# Tuning an antibody Fv against a bacterial zinc transporter

The target, a bacterial zinc transporter or one domain of it: MSHDHDHGHDHHDHEHHHHEHDHHQTGELSFEEKMVRLIDHWLGHNSDHAGNYRDWAEKARAHHMDDVAGLLEEVAEMTLAMTAKFEAAMKQVKK

The starting antibody Fv: VH: QVELVQSGAEVKKPGESLKISCKGSGYRFHLGIIGWVRQAPGKGLEWMGIIFASANVTRYSPSFQGQVTISADKSISTAYLQWSSLKASDTAMYYCARTAIRSRHIILEYWGQGTLVTVSS VL: DIALTQPASVSGSPGQSITISCTGTSSDTGRFDFVSWYQQHPGKAPKLMIYEDSKRASGVSNRFSGSKSGNTASLTISGLQAEDEADYYCSSQEGYLLTWVFGGGTKLTVL

The predicted pose of the binder on its target:
């Protein structure tokens, strides 16, 4: 069971269904909010990996390793393609 | 050097189907990530969607979801944009572009010459 | 729901510098970190000029520079030449999501 407003009851472990965060804030997140942040975090990591694969593909091509470069470019593209699944998951969380 | 060559101009009537193509070439070319961009007469550029050819994954702009089909045939390095039933409002120039991955984003690096589609009674 | 706003037109004389602005309108999705600029001459396909806010594409003159501050990106063209007369579009990717937007375009006239 989860509450959106379970913060003032930490001495008593009670919960609220929802609350607005203030500047002291980001105390307790709902599971939905936690899932959104986690998926966004994975998207960031995934993007970084794709960038790294692409960067090394460029280096490989500069060293005349064209076959390796082509394969790394494909890996980077497939890595970013996973973004579509993360986006679908994000939409399902927000339903 | 990457080149993208699009199929020729089309003159169609409302209700007809159409499939236009974008063929890529170059040494060790793979189709990669191909985007489609629309430009209505006298208007700006609109992003329609992309296909990740290696994964056969397609993502559409919300404005075009359900309006067109983007597909690819990796064996001939060709991407496609397809309508099942054209409308007069589909009259536009259609560009394909091969994207490139830069750090954390995708850019439109290589562009085809465009395919003019005219839909009129 | 991301929109990029550009002035409809700008003008300058040969030799001058001009700046074209591109302003994002949504800060909650505004990863305005990856702005690209495209040049389009009449009847031609767009050409990538600037990517990642300020990096020049291969073969692009150093007369073209890009910058970004907050939610506003700028394309600056120095030493304006007649062949710079074209339409210019900014574009941005919405964060890590597979959604792209273009600005409405700016027509540059060289007087």
């Amino acid at each position: 069971m989860s509450h959106d407003h379970d913060h003032g009851h930490d001495h008593h472990d009670h919960e609220h269904h929802h609350h607005e965060h203030d500047h002291h804030q980001t105390g307790e997140l709902s599971f939905e909010e936690k899932m959104v942040r986690l998926i966004d975090h994975w998207l960031g990591h995934n993007s970084d990996h794709a960038g790294n694969y692409r960067d090394w593909a460029e280096k490989a091509r500069a060293h005349h390793m064209d076959d390796v470069a082509g394969l790394l470019e494909e890996v980077a593209e497939m890595t970013l393609a996973m973004t579509a699944k993360f986006e679908a998951a994000m939409k399902q969380v927000k339903k | 050097q990457v080149e993208l060559v699009q199929s020729g101009a089309e003159v169609k009537k409302p209700g007809e189907s159409l499939k236009i193509s974008c063929k890529g070439s170059g040494y060790r070319f793979h189709l990669g990530i191909i985007g489609w961009v629309r430009q209505a007469p006298g208007k700006g550029l609109e992003w329609m969607g992309i296909i990740f050819a290696s994964a056969n994954v397609t993502r559409y702009s919300p404005s075009f979801q359900g309006q067109v089909t983007i597909s690819a045939d990796k064996s001939i390095s060709t991407a496609y944009l397809q309508w099942s039933s054209l409308k007069a409002s589909d009259t536009a120039m259609y560009y394909c572009a091969r994207t490139a991955i830069r750090s954390r984003h995708i850019i439109l690096e290589y562009w085809g010459q465009g395919t003019l589609v005219t839909v009129s009674s | 729901d991301i929109a990029l706003t550009q002035p409809a037109s700008v003008s300058g004389s040969p030799g001058q510098s001009i700046t074209i602005s591109c302003t994002g309108t949504s800060s909650d999705t505004g990863r305005f970190d990856f702005v690209s600029w495209y040049q389009q001459h009449p009847g031609k396909a767009p050409k990538l000029m600037i990517y990642e806010d300020s990096k020049r594409a291969s073969g692009v003159s150093n007369r073209f520079s890009g910058s970004k501050s907050g939610n506003t990106a700028s394309l600056t063209i120095s030493g304006l030449q007649a062949e710079d007369e074209a339409d210019y579009y900014c574009s941005s990717q919405e964060g890590y999501l597979l959604t792209w937007v273009f600005g409405g375009g700016t027509k540059l006239t060289v007087l």

The site was helical, with a nonpolar patch at Leu80, Ala81 and Ala84, a basic Arg54, and many acidic residues, including Asp40, Asp48, Glu77 and Glu87. Target residues appear without a prefix, while H: and L: mark the antibody's heavy and light chains. Numbering is sequential along each chain and follows no antibody scheme.

All structures and binding outcomes here were computational predictions, not measurements. Each candidate was built from, and compared with, the best design so far, called the template.

## 1. H:Arg102→Lys

In the third heavy-chain loop, H:Arg102 lay near the like-charged Arg54. Changing it to lysine left the ranking about the same, and the starting design remained the template. The lysine only grazed Glu58, and because it was still positive, it did not test whether charge mattered here.

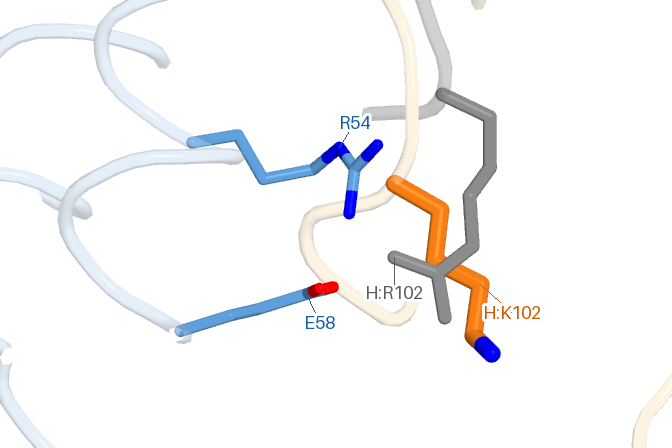
H:Arg102→Lys near Arg54 and Glu58, with the old side chain gray, the new one orange and target residues blue. These views use one predicted model apiece and draw its polar contacts as dashes; the text counts only contacts that most of the models share.

## 2. L:Leu97→Tyr

Tyrosine replaced L:Leu97, which rested against Glu87. The predicted effect was neutral, and the change was not kept. The larger ring reached Leu43 as well as Glu87, while H:Arg104 lost its packing against Ser47. Gain and loss may have cancelled.

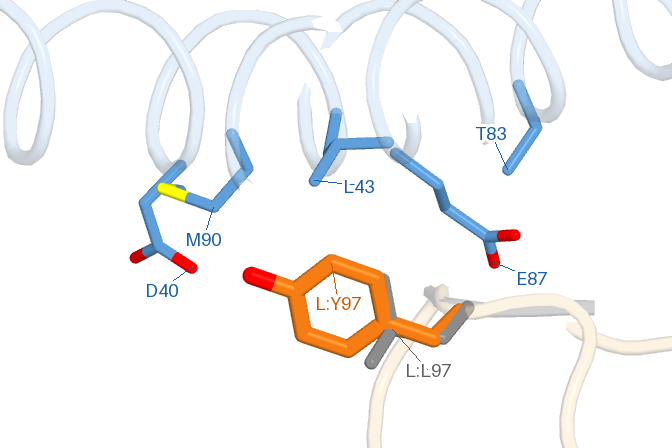
L:Leu97→Tyr with nearby target residues, including Leu43 and Glu87.

## 3. H:Ala53→Pro and H:Ile106→Val

H:Ala53 had no consistent target contact, whereas H:Ile106 leaned on Leu80. With proline and valine in their places, the candidate underperformed in silico and was discarded. No reliable binding pose emerged. Proline could have strained its loop, or the shorter valine could have covered Leu80 less well, but the two effects were not separated.

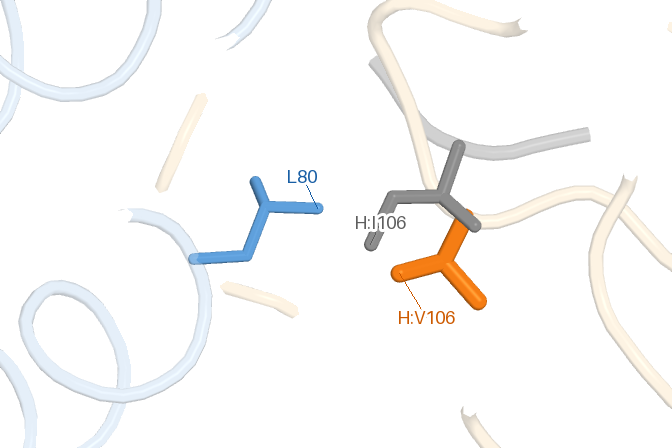
H:Ile106→Val beside Leu80.

## 4. L:Arg31→Lys

L:Arg31 formed a salt bridge with Asp40. A lysine here ranked level with the template, which was retained. The lysine found no lasting partner, and packing was lost at Ser47, Leu80 and Glu87, although H:Arg102 settled against Arg54. This particular salt bridge therefore appeared dispensable.

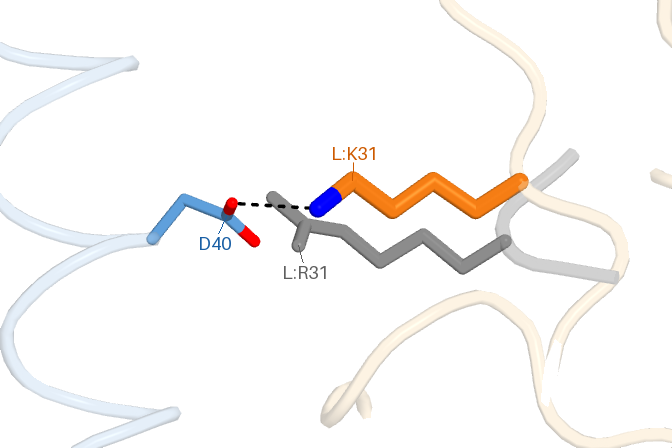
L:Arg31→Lys near Asp40, with the old binder superimposed on the new pose.

## 5. H:Ile101→Val and H:Ser103→Thr

H:Ile101 nestled among Arg54, Ala76, Glu77 and Leu80, and H:Ser103 brushed Ser47 and Gly51. Removing a methyl group from the first and adding one to the second made no clear difference to predicted binding, so neither change was kept.

Valine still met Arg54 and Leu80, threonine made only glancing contacts, and L:Leu98 lost its backbone hydrogen bond to Glu87. The full bulk of isoleucine seemed unnecessary.

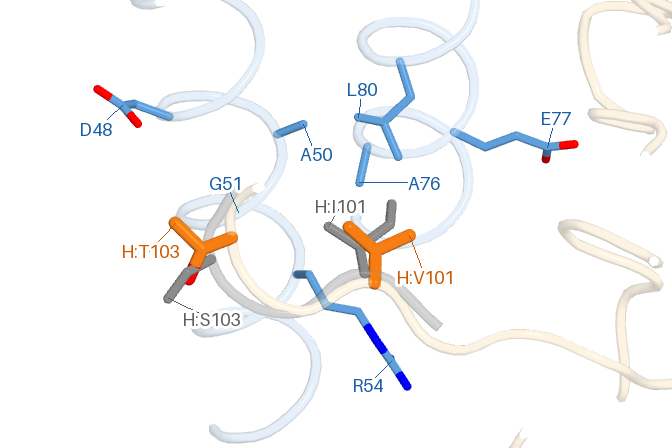
H:Ile101→Val and H:Ser103→Thr among target residues including Gly51, Arg54, Glu77 and Leu80.

## 6. H:Ile33→Tyr and L:Leu98→His

H:Ile33 touched Glu77. L:Leu98 lay against Thr83, Ala84 and Glu87, with its backbone hydrogen-bonded to that glutamate. Introducing tyrosine and histidine was predicted to diminish binding greatly, and the template stood.

The model could not place this candidate with confidence. Tyrosine may have crowded the helix, or the more polar histidine may have fitted poorly beside Ala84, but neither was tested alone.

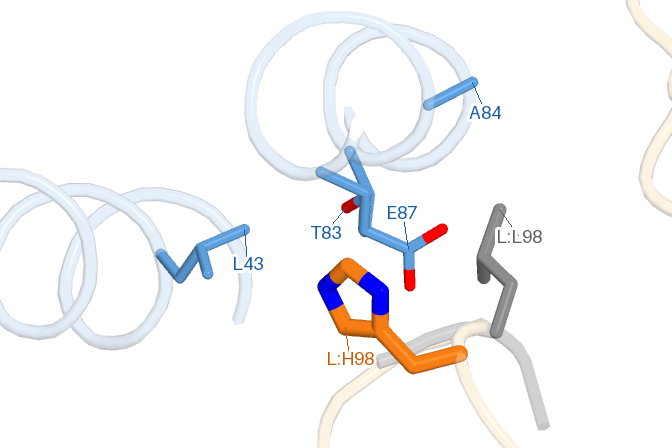
L:Leu98→His near Thr83, Ala84 and Glu87, with the candidate superimposed on the template's pose.

## 7. H:His30→Asn and H:Ile101→Val

H:His30 contacted Glu73, Glu74 and Glu77, hydrogen-bonding to the last. It became asparagine, while H:Ile101, between Arg54 and Leu80, again became valine. The candidate performed much like the template in silico and was set aside.

Both new side chains only skimmed the target. Glu77 lost its salt bridge with H:Arg98 but gained packing from H:Phe52 and backbone hydrogen bonds from H:Ala53 and H:Ser54. This exchange of partners may have compensated.

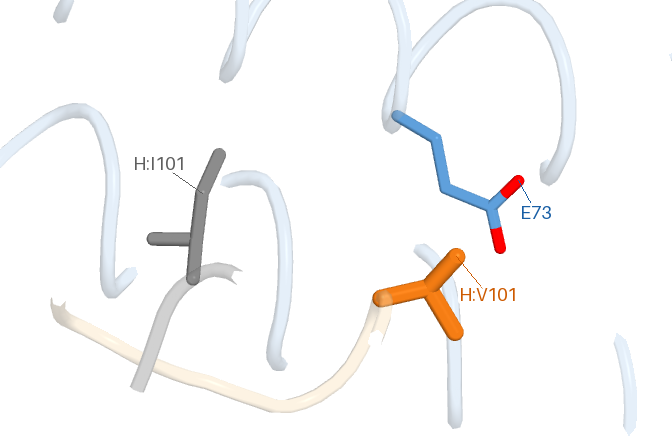
H:Ile101→Val near Glu73, with the old binder superimposed on the new pose.

## 8. H:Tyr27→Arg and H:His30→Tyr

Arginine replaced H:Tyr27, which had no regular partner, and tyrosine replaced H:His30 beside Glu73, Glu74 and Glu77. The ranking hardly moved, leaving the template in place.

The arginine stayed unengaged, and the tyrosine covered Glu73 and Glu74. Glu77 again switched to the second heavy-chain loop, leaving H:Arg98 and H:Ile101, while H:Arg104 lost packing at Ser47. The histidine's hydrogen bond was apparently replaceable.

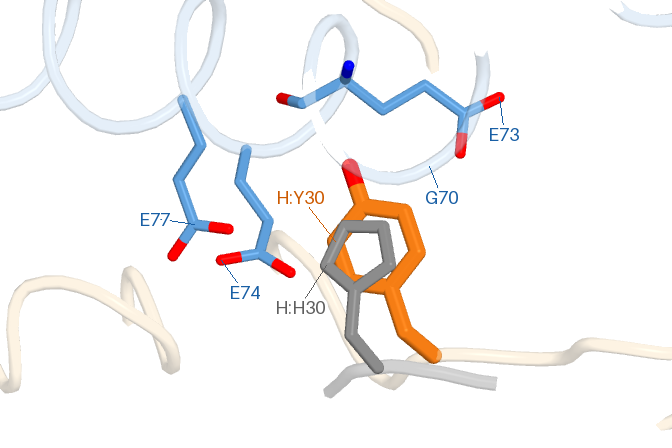
H:His30→Tyr beside Gly70, Glu73, Glu74 and Glu77.

## 9. L:Tyr96→Ile and L:Leu98→Gln

L:Tyr96 lay across Leu43, Gly44 and Ser47, and L:Leu98 across Thr83, Ala84 and Glu87. The candidate carrying isoleucine and glutamine ranked worse and was dropped. Its pose was too uncertain to assign contacts. A polar replacement for L:Leu98 had again accompanied a decline, although the branched isoleucine could also have contributed.

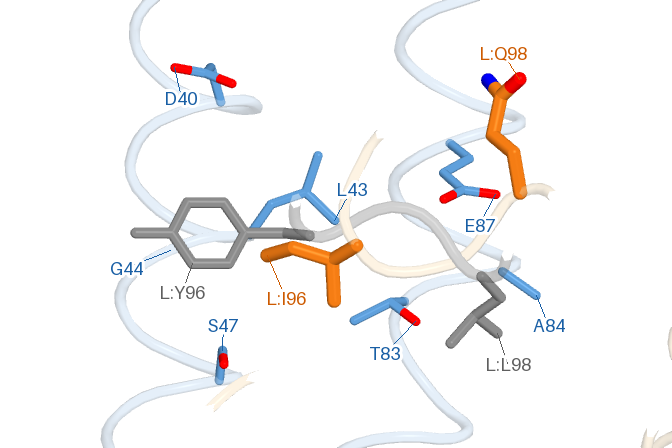
L:Tyr96→Ile and L:Leu98→Gln with target residues including Leu43, Ser47, Ala84 and Glu87.

## 10. H:Gly32→Ser and L:Leu98→Asp

H:Gly32, in marginal contact with Glu77, became serine, and L:Leu98, against Thr83, Ala84 and Glu87, became aspartate. The predicted effect was strongly negative, and both changes were rejected.

No dependable pose was found. Aspartate would have replaced nonpolar surface with a negative charge next to Glu87, a plausible source of repulsion. Losing glycine's backbone freedom may also have been costly.

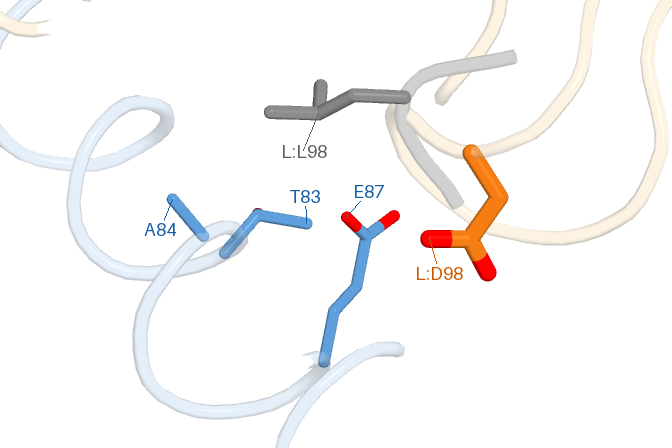
L:Leu98→Asp near Thr83, Ala84 and Glu87, with the candidate superimposed on the template's pose.

## 11. H:Tyr27→His and L:Leu98→Ile

Histidine replaced the unengaged H:Tyr27, and isoleucine replaced L:Leu98 on the surface around Ala84. This candidate roughly matched the template in silico and was not adopted.

Isoleucine retained only the Thr83 contact, and H:Arg104 lost its backbone hydrogen bond to Ser47. Set beside candidates 6, 9 and 10, this suggested that nonpolar character at L:Leu98 mattered more than exact shape, though each comparison involved a second change.

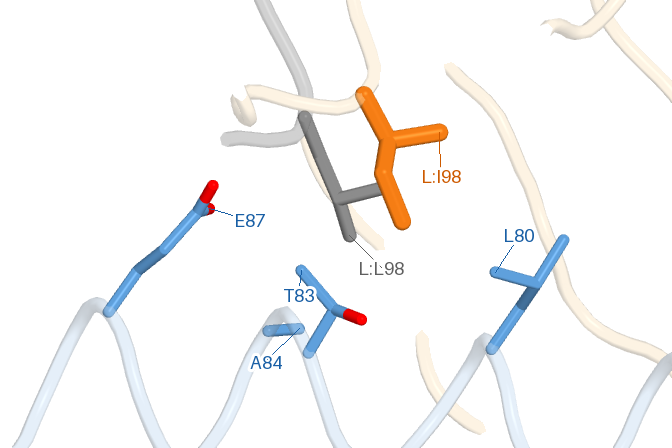
L:Leu98→Ile beside Leu80, Thr83, Ala84 and Glu87.

## 12. H:Phe52→Tyr

H:Phe52 covered Leu80 and Ala81. Tyrosine, which adds only a hydroxyl group, was predicted to diminish binding, so phenylalanine stayed. The complex could not be modelled reliably, but the single change located the cause. The hydroxyl probably lacked room or a hydrogen-bond partner against the nonpolar patch.

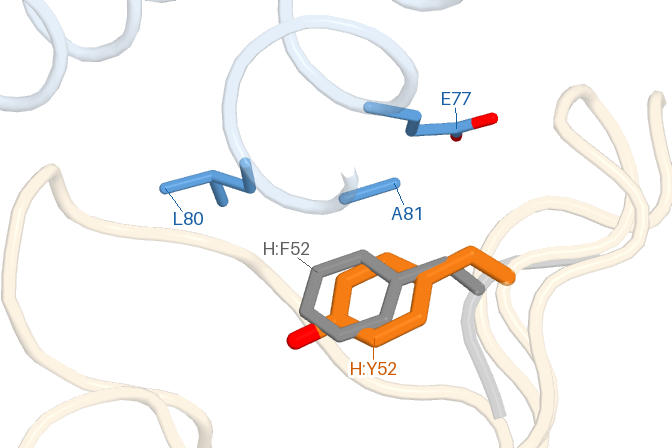
H:Phe52→Tyr beside Glu77, Leu80 and Ala81.

## 13. H:Phe52→His and L:Leu97→Phe

Histidine took the place of H:Phe52 over Leu80 and Ala81, and phenylalanine that of L:Leu97 beside Glu87. The pair ranked far worse and was discarded.

No trustworthy pose was available to explain the loss. Since L:Leu97 had tolerated an aromatic replacement in candidate 2, the smaller, more polar ring facing Leu80 was the likelier cause, though unproven.

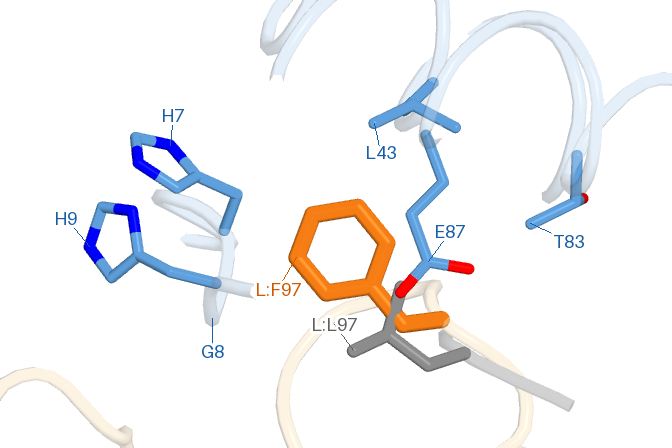
L:Leu97→Phe with target residues including Leu43, Thr83 and Glu87.

## 14. H:Ser103→Gly

H:Ser103 lightly touched Ser47 and Gly51. Removing its side chain left predicted binding essentially unchanged, and the template kept serine. Glycine made the same faint contacts, while L:Leu98 lost its packing against Ala84. The serine hydroxyl seemed to contribute little.

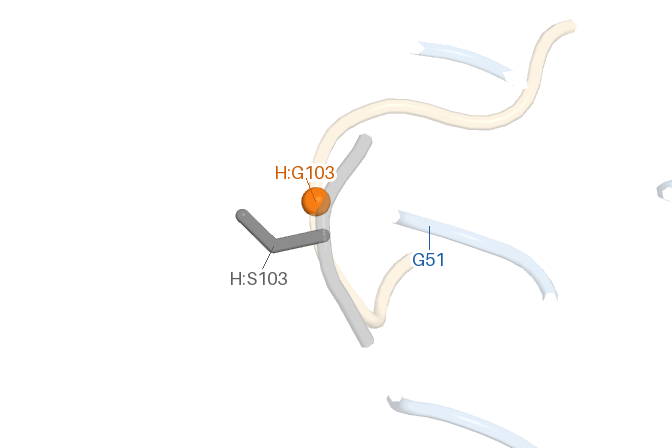
H:Ser103→Gly beside Gly51.

## 15. H:Thr99→Asp and H:Arg104→Lys

H:Thr99 had no persistent target contact. H:Arg104 formed a salt bridge with Asp48 and met Ser47 through packing and a backbone hydrogen bond. With aspartate and lysine, the candidate outperformed the template in silico by a wide margin and became the new template.

H:Asp99 formed a salt bridge with Arg54, and H:Lys104 preserved the arginine's contacts. Elsewhere, H:Arg28 gained a salt bridge with Asp66, Glu77 traded H:Arg98 and H:Ile101 for H:Phe52 and the H:Ala53 backbone, and H:Ile101 also left Ala76.

Pairing Arg54 with an opposite charge was the most plausible benefit, since similar rearrangements around Glu77 had brought no gain in candidates 7 and 8. Neither change was isolated, however.

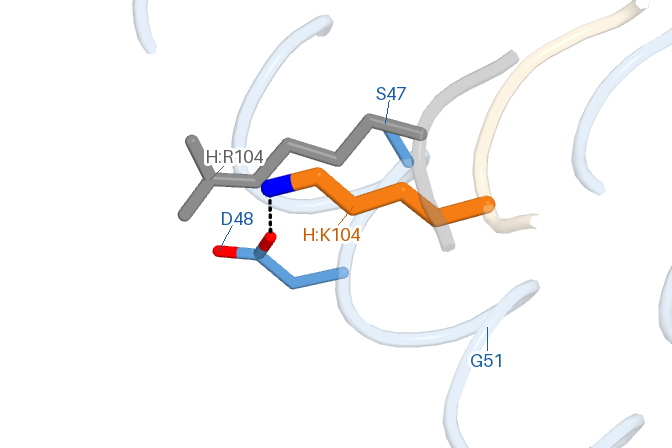
H:Arg104→Lys beside Ser47, Asp48 and Gly51.

## 16. H:Arg102→Asn and H:Ile106→Phe

In the new template, H:Arg102 lay against Glu58 in a salt bridge, and H:Ile106 still touched Leu80. Substituting asparagine and phenylalanine had a sharply negative predicted effect, so neither was carried forward.

Asparagine scarcely reached Glu58, while phenylalanine maintained contact with Leu80. New contacts from H:Arg28 to Arg61 and from H:His30 to Glu73 did not compensate. The broken salt bridge was a likely cost, though crowding by the larger ring could not be excluded.

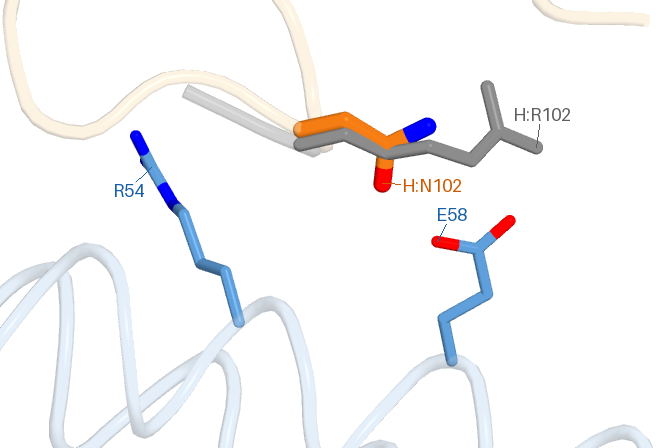
H:Arg102→Asn near Arg54 and Glu58.

## 17. L:Tyr96→Ala

L:Tyr96, still resting on Leu43, Gly44 and Ser47, was cut back to alanine. The candidate ranked about the same, and the template was retained. Alanine gave up those contacts and merely grazed Glu87, while H:Tyr27 gained a hydrogen bond to Asp66. Either the ring contributed little or adjustments elsewhere offset its removal.

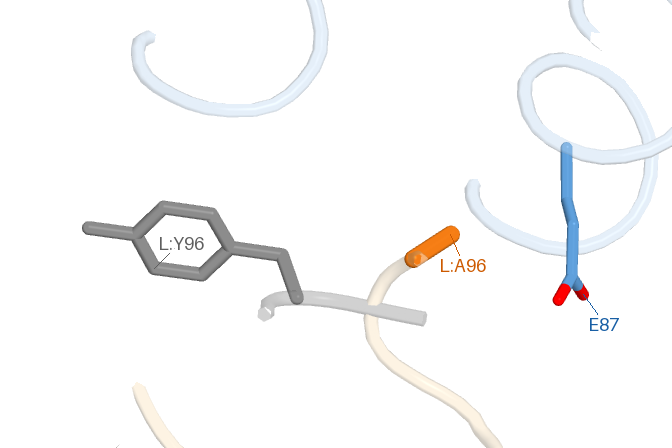
L:Tyr96→Ala near Glu87, with the old binder superimposed on the new pose.

## 18. L:Tyr96→Arg

The same tyrosine over Leu43, Gly44 and Ser47 was changed to arginine. This was predicted to boost binding, and the change was kept.

L:Arg96 lay along Leu43 and Gly44 and formed a salt bridge with Asp40, while H:His30 gained a hydrogen bond to Glu73. Arginine probably suited the position because its long stem preserved packing while its tip supplied a charge that tyrosine, isoleucine and alanine lacked.

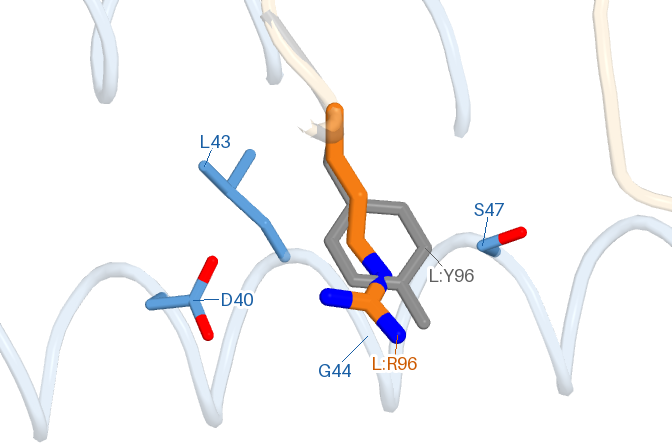
L:Tyr96→Arg beside Asp40, Leu43, Gly44 and Ser47.

## The final design and what the target favored

The best design overall was candidate 18: VH: QVELVQSGAEVKKPGESLKISCKGSGYRFHLGIIGWVRQAPGKGLEWMGIIFASANVTRYSPSFQGQVTISADKSISTAYLQWSSLKASDTAMYYCARDAIRSKHIILEYWGQGTLVTVSS VL: DIALTQPASVSGSPGQSITISCTGTSSDTGRFDFVSWYQQHPGKAPKLMIYEDSKRASGVSNRFSGSKSGNTASLTISGLQAEDEADYYCSSQEGRLLTWVFGGGTKLTVL

It carried H:Thr99→Asp, H:Arg104→Lys and L:Tyr96→Arg and ranked far better than the start, with an interface predicted at moderate confidence.

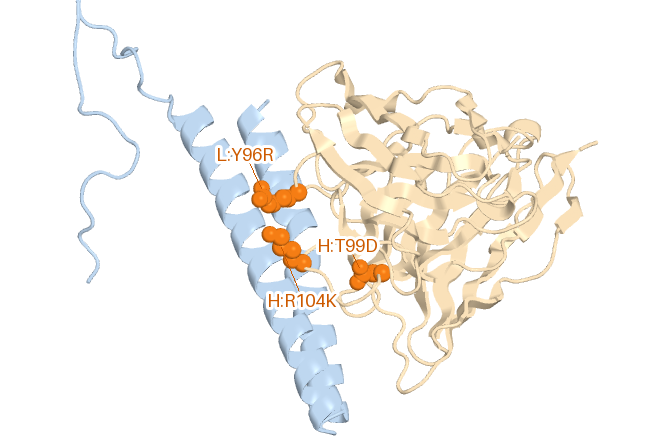
The final complex, with the target pale blue, the binder pale orange and the side chains that differ from the start as orange spheres.

The predictions favored a nonpolar center, with H:Phe52 and H:Val57 over the patch at Leu80 and Ala81, and an aliphatic residue such as L:Leu98 against Thr83 and Ala84. Nearby, H:Ala53 and H:Ser54 offered backbone hydrogen bonds to Glu77.

Around that center, they favored complementary charges: acidic H:Asp99 for Arg54, and basic L:Arg96 for Asp40 and H:Lys104 for Asp48. The untested H:Arg28 and H:Arg59 followed the same pattern, the first at Asp66 and Asp67 and the second at Glu87. H:His30, H:Ile101 and H:Ser103 tolerated the replacements tried.

The clearest thing to avoid was a more polar ring at H:Phe52. Paired changes also argued, less directly, against polar or acidic residues at L:Leu98, proline at H:Ala53, resizing H:Ile106 and removing the charge of H:Arg102. Overall, the predictions favored keeping the central contacts nonpolar and adding charge where an opposite charge lay within reach.